# Antibody variants against a DUF2116 family Zn-ribbon protein

The target is a DUF2116 family Zn-ribbon domain-containing protein from *Allomuricauda alvinocaridis*, or possibly one domain of it. The site is a set of strands and their adjoining loops, mixing hydrophobic and charged side chains.

Target sequence: MERHCLYCNEPIQGRSDKKFCDDQCRSSYNYNKNAGHSPLVRKIIGILKKNRKIIKELNHGTSGTTKVSREELLAKGFDFDYYTSIYQTRAGDAYFFCFEMGYLKLDNDKILLVVKDNHPLKERDG

Starting antibody Fv: VH: QVQLQESGPGLVAPSQSLSITCTVSGFSLEYFEVNWVRQPPGKGLEWLGMIDLRGNKLYNSALKSRLSISKDNSKSQVFLKMNSLHTDDTARYYCARGFLPKIQYWGQGTTLTVSS VL: DIVLTQSPASLSASVGETVTITCRASGNIYGNLAWYQQKQGKSPQLLVYSASNLADGVPSRFSGSGSGTQYSLKINSLQPEDFGSYYCQHNYGKSLTFGGGTKLEIK

Backbone model:
């Protein structure tokens, strides 16, 4: 059975334990395997995780809602350009979510922080 | 603890008007919507309308001309008004809290009988 | 407005049986469907929201499924406390409607 390089999928010849065409293919394979994603994808995931963490930390109300200022979010490094989903209410409001943690823009630069009921608030705090 | 409680007149004559008050506790009307639902005796549930955190209102289209929903955030109260009552309006009336499609917390309901 | 048609209208079953209740929408509601249980003389209680998510405290023997216009509530291994009425409800668009209900009675 013909053996193939684990990175480029070209046929390889030689010892039975050879897995790559050359050192460059080996290095590229190990880089991709260890990195998991492109630099852009990793950056965006990082922004989304940070946004989620900021909402979780600030949303300490017992009802799963807390009102904060836009400035408080920005001071923590919140990035309003990145979210995973939008929930539009029947009346036309838009809640923006970074995973299960979300927000609604209110008047006077206030923000309502919310959490989807997919997970208990106590689990998210731990 | 989230609670909703309806109060109303109990018995009203046909052609008169209804006013039911929903008093809430354990949450703020500034951040949550309230829905009104009724249930005639032995029958199913019928949505009447809602008022959201900003005061926007949606109504059941078949009843819209007779309904008015309002609220007073400072008193933690939501009001349902219905005009031109008919015997078919006899039902148990509920208010319920809505949030991100869930309508999870309901009052006990209050019974309205429309009879002469 | 989108009309929900629930079937069956009534159902008799024994403790330990598995039952399925269906809800058909007159148009696509994109998973915006909830299921409620109502025991005689009590307020409705949310079981399922967004077609398949169990509300907090609801036993895992309840499950919801479906998409588009066809939705189901399944109750595995019925318990005595499961008898009562069940309603589906959609909240797609600017309206909200309930199905006609299913009465689940002990056989």

All structures here are computed, so every effect on binding is a prediction, not a measurement. H: and L: mark the antibody's heavy and light chains, each numbered sequentially, and unprefixed residues belong to the target. Each variant is compared with the template, the top-ranked design at that point.

## H:F32H and L:K94E

This variant ranks about level with the starting template and is not kept. H:F32 in CDR-H1 rests against T65, which histidine only grazes, and H:Y31 loses its packing against K67. In CDR-L3, L:E94 stays as peripheral to R90 as the lysine was, so the charge reversal yields no salt bridge.

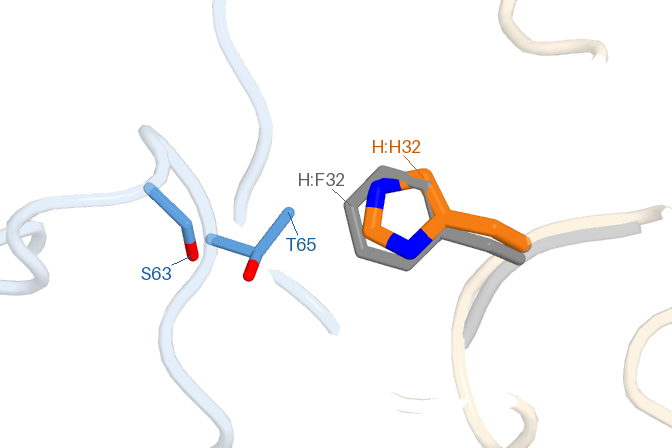
H:F32H near S63 and T65, with the old side chain gray, the new one orange and target residues blue. The close-ups each come from a single predicted structure, whose polar contacts are dashed; the text goes by what most predictions agree on, which may be fewer bonds.

## H:F32Y and H:N56S

These swaps leave the ranking essentially unchanged, and the template stays. Tyrosine preserves the packing against T65 and adds a hydrogen bond to it. In CDR-H2, the shorter H:S56 gives up most of the asparagine's contact with A91, so gain and loss may cancel.

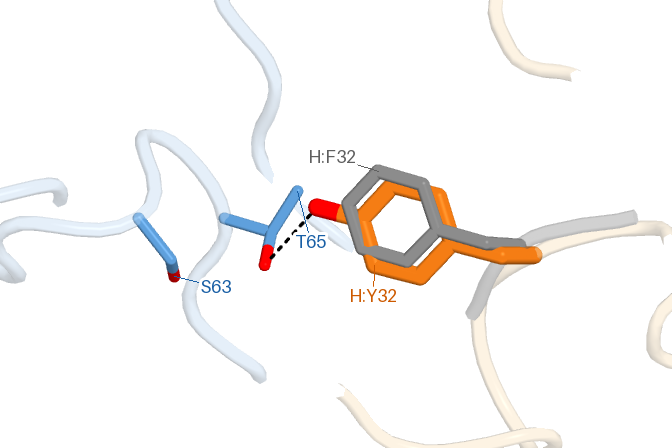
H:F32Y beside S63 and T65.

## H:P101S and L:L54F

This pair is predicted to boost binding and becomes the template. H:P101 in CDR-H3 simply lies against Y87, whereas serine also hydrogen bonds to it through both side chain and backbone. H:Y31 gains contact with T65. Neither residue at L:54 in CDR-L2 touches the target consistently, making serine the likelier, though unproven, contributor.

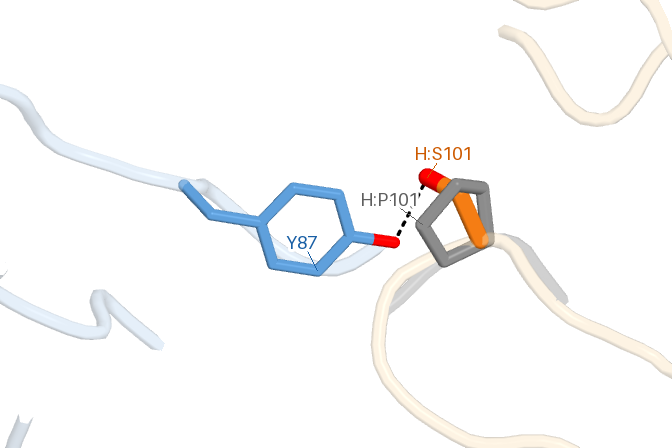
H:P101S next to Y87.

## H:G26I, H:E30P and H:D52Y

The variant ranks far lower, and no reliable complex emerges. In the template, H:G26 and H:E30 skim S63 and K67, while H:D52 sits near the like-charged D93. The first two swaps restrict the CDR-H1 backbone and the third adds bulk to CDR-H2, and any of them could disturb the fit.

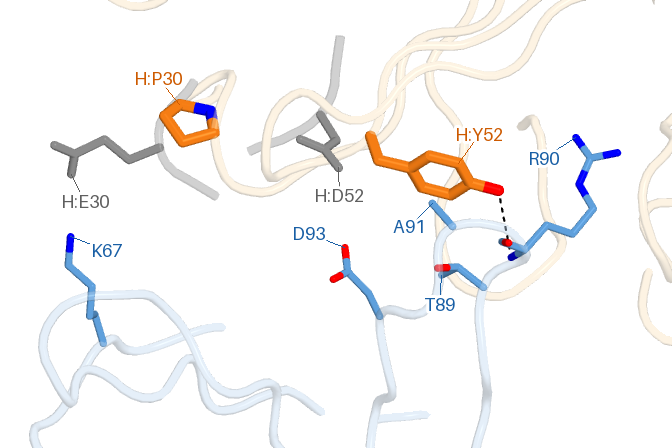
H:D52Y and H:E30P with K67, R90, A91 and D93.

## H:L100F and L:L96V

Together these swaps are predicted to diminish binding. H:L100 nestles against Y87, Y95 and F97, and phenylalanine reaches these and V114 too. However, H:S101 loses its packing against Y87 and H:R54 its salt bridge to D107, suggesting that the larger ring shifts the interface. L:96 remains marginal to R90.

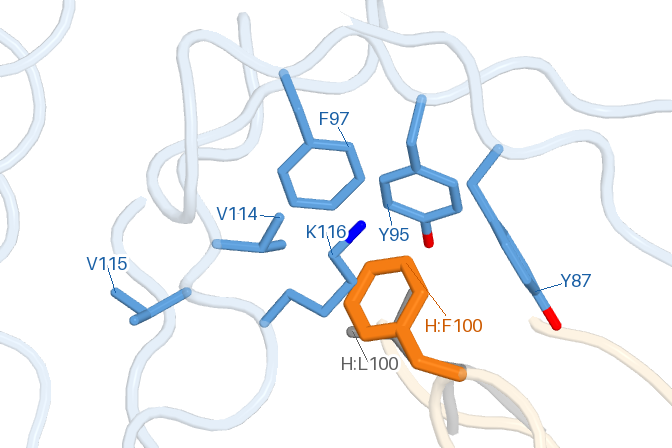
H:L100F among Y87, Y95, F97 and V114.

## H:F99D, L:S52G and L:D56E

This combination ranks lower than the template. Aspartate abandons the hydrophobic contact between H:F99 and V114, and H:S101 loses its hydrogen bonds to Y87. These losses seem to outweigh a new H:E30–K67 salt bridge, a backbone bond from H:L100 to Y87, and the removal of a like charge near D117 at L:56. L:52 stays off the target.

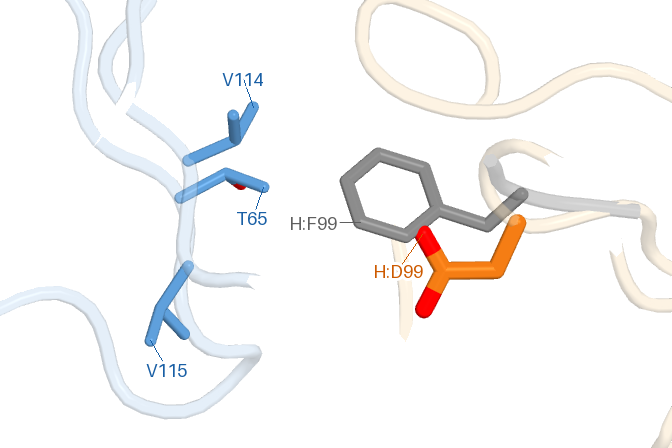
H:F99D with T65, V114 and V115.

## H:D52Y and H:F99I

These swaps are predicted to diminish binding sharply, leaving the docking uncertain. Isoleucine stays hydrophobic but changes the shape presented to V114. H:D52Y again accompanies a steep fall, which hints that a large ring near D93 costs more than the charge repulsion it removes.

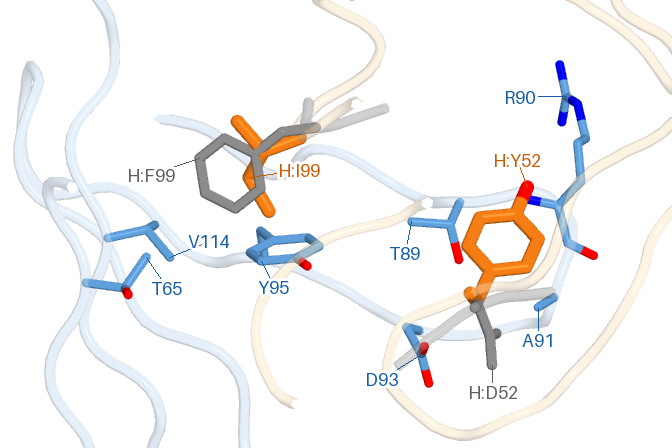
H:D52Y and H:F99I with R90, A91, D93 and V114.

## H:D52I, H:L100I and L:D56H

The design ranks much lower and has no dependable binding mode. Removing the acids near D93 and D117 looks attractive electrostatically. However, β-branched isoleucine may fit poorly at H:52, or against the aromatic patch that H:L100 covers, and the effects cannot be separated.

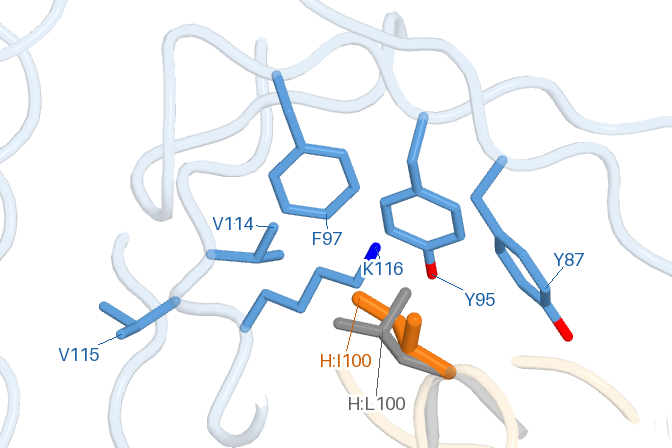
H:L100I facing Y87, Y95 and F97.

## H:L100P and L:L96A

This pair is predicted to diminish binding severely, and the antibody cannot be placed with confidence. Proline constrains CDR-H3 and lacks leucine's reach toward Y87, Y95 and F97. That seems a likelier cause than trimming L:L96, which only brushes R90.

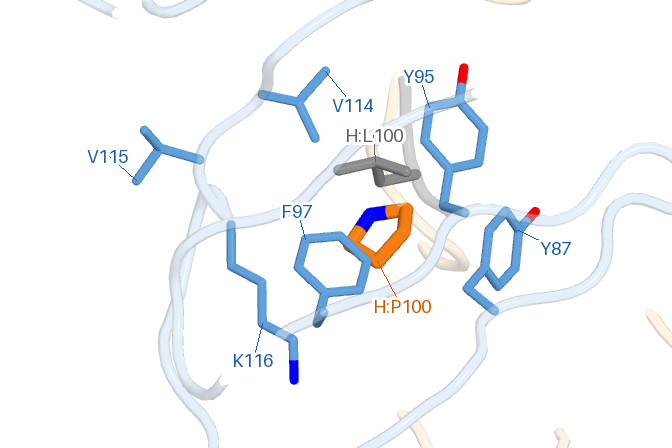
H:L100P with Y87, Y95 and F97.

## H:Y31F and H:N56R

The variant ranks higher and replaces the template. H:F31 retains the tyrosine's contacts with T65 and L112 and also lies against K67, which forms a salt bridge with H:E30. H:R56 keeps the asparagine's contact with A91, then adds a hydrogen bond to its backbone and a salt bridge to D93. A long, positive side chain appears to suit this acidic spot, although either swap may contribute.

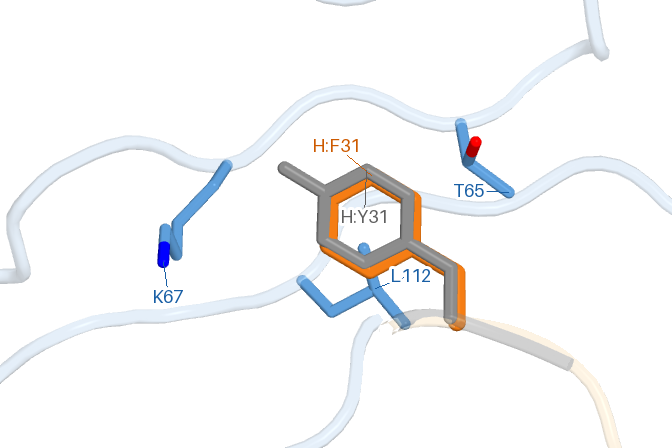
H:Y31F against T65, K67 and L112.

## H:F32V, H:R54F and L:G93S

The ranking falls far lower with these swaps, and no credible complex forms in the model. H:R54 in the template bridges to D93 and D107 and hydrogen bonds to the K105 backbone, interactions a phenyl ring cannot supply. Valine also removes the ring covering S63 and T65, while L:G93 has little contact with R90 to lose.

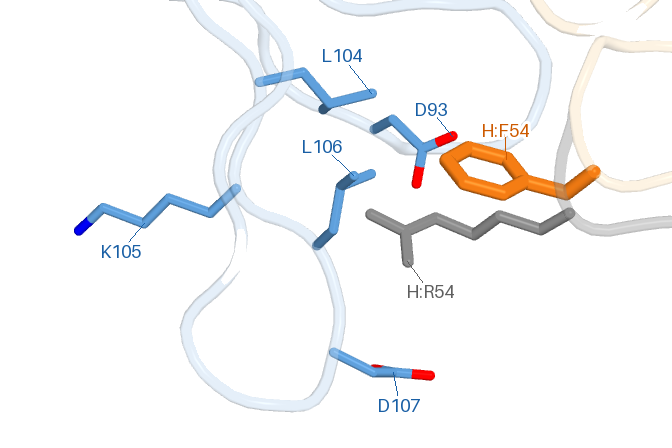
H:R54F near D93, K105 and D107.

## H:D52G, L:G93E and L:S95Y

This set is predicted to diminish binding. Glycine removes the like charge beside D93 and only skims A91, L:E93 hardly meets R90, and L:Y95 loses the serine's faint contact with it. New H:L53–D93 and L:K94–R90 contacts appear, but the H:E33–R90 salt bridge goes, as do the H:F31–T65 and H:F32–S63 contacts. H:D52 may help organize its surroundings, perhaps through the nearby arginines.

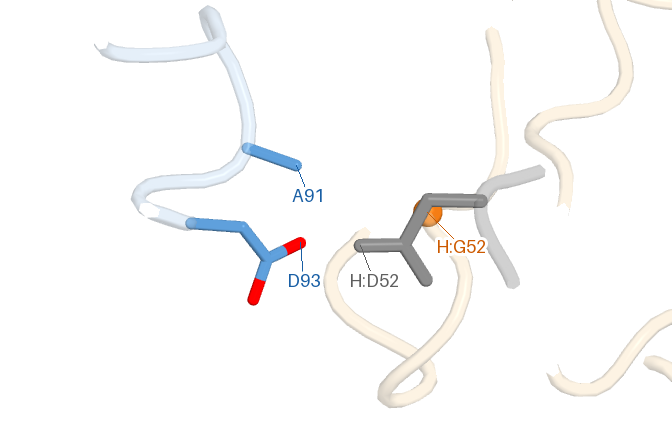
H:D52G beside A91 and D93.

## L:Y49L, L:G93T and L:L96S

These light-chain swaps are predicted to boost binding and are carried forward. Leucine at framework position L:49 gives up the tyrosine's hydrogen bond and packing with N118, and L:96 stays marginal to R90. In exchange, L:T93 and L:K94 form backbone hydrogen bonds to R90, which loses its salt bridge with H:E33. At Y87, H:L100 gains a backbone bond as H:S101 loses its backbone bond and packing. The firmer hold of CDR-L3 on R90 may help, but these mixed changes do not fully explain the gain.

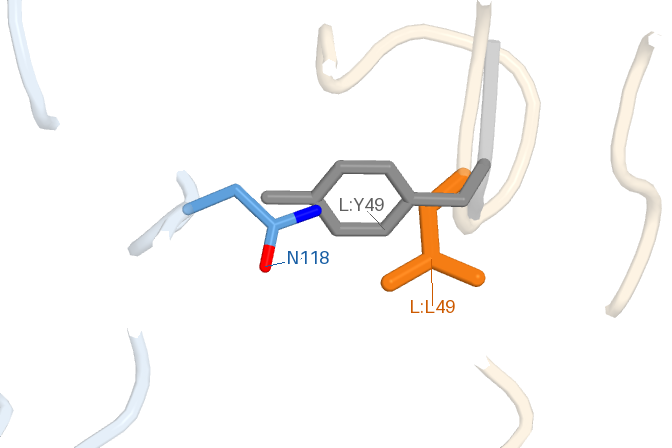
L:Y49L next to N118.

## H:F31R and H:R56L

The resulting design ranks far lower, with no trustworthy docked structure. Arginine at H:31 replaces the ring lying against T65, K67 and L112 and would bring positive charge near K67. Leucine at H:56 can reproduce neither the D93 salt bridge nor the hydrogen bond to A91. Both mismatches plausibly matter.

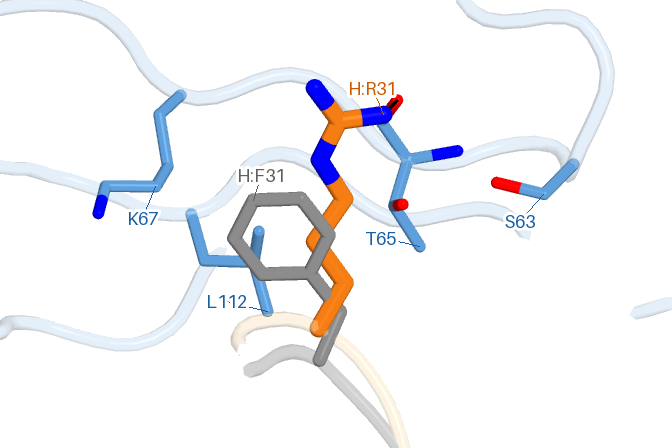
H:F31R with T65, K67 and L112.

## H:F32S and L:F54L

This variant ranks lower, so the template stands. Serine loses the ring's contacts with S63 and T65, although H:F99 now meets T65. Restoring leucine at L:54 removes a faint contact with N118. H:L100 also loses its backbone bond to Y87, and L:D56 again nears D117. The missing H:32 ring is a plausible cause, since variants retaining an aromatic there hold their rank.

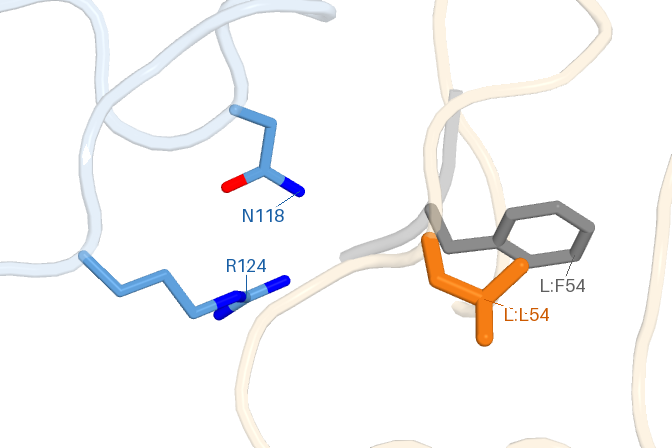
L:F54L with N118 and R124.

## What the target wants from a binder

The best design carries H:Y31F, H:N56R, H:P101S, L:Y49L, L:L54F, L:G93T and L:L96S. It ranks far higher than the start and has a confidently modeled interface.

Final sequence: VH: QVQLQESGPGLVAPSQSLSITCTVSGFSLEFFEVNWVRQPPGKGLEWLGMIDLRGRKLYNSALKSRLSISKDNSKSQVFLKMNSLHTDDTARYYCARGFLSKIQYWGQGTTLTVSS VL: DIVLTQSPASLSASVGETVTITCRASGNIYGNLAWYQQKQGKSPQLLVLSASNFADGVPSRFSGSGSGTQYSLKINSLQPEDFGSYYCQHNYTKSSTFGGGTKLEIK

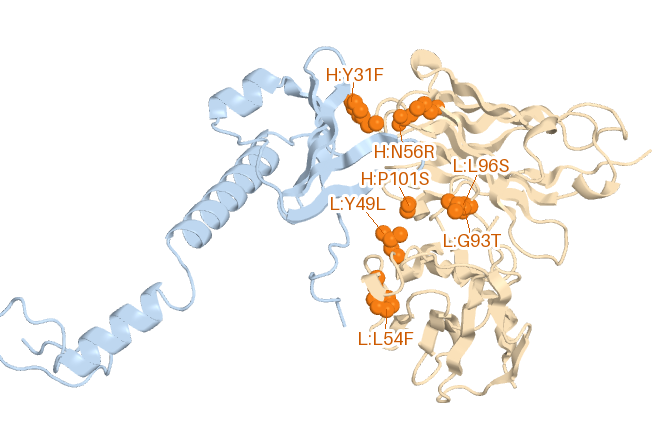
The final complex, with the target pale blue, the binder pale orange and side chains that differ from the start as orange spheres.

The predictions favor hydrophobic coverage of the strands: aromatic rings at H:31 and H:32 over S63, T65, K67 and L112, phenylalanine at H:99 against V114, and leucine at H:100 against Y87, Y95 and F97. A small hydrogen-bonding residue at H:101 complements that packing at Y87.

Around this core, they favor arginines at H:54 and H:56, which pair with D93 and bond to the K105 and A91 backbones. CDR-L3 holds R90 through backbone hydrogen bonds at L:93 and L:94, while H:K102 pairs with D117 and L:D56 with K122.

Because swaps are always combined, individual effects remain inferences. The predictions nonetheless argue against charged or small residues in place of the interface rings, hydrophobic replacements for the arginines, and reshaping H:L100. They also favor keeping H:D52 despite its proximity to D93, since every variant that replaces it ranks lower, especially those with a bulky substitute.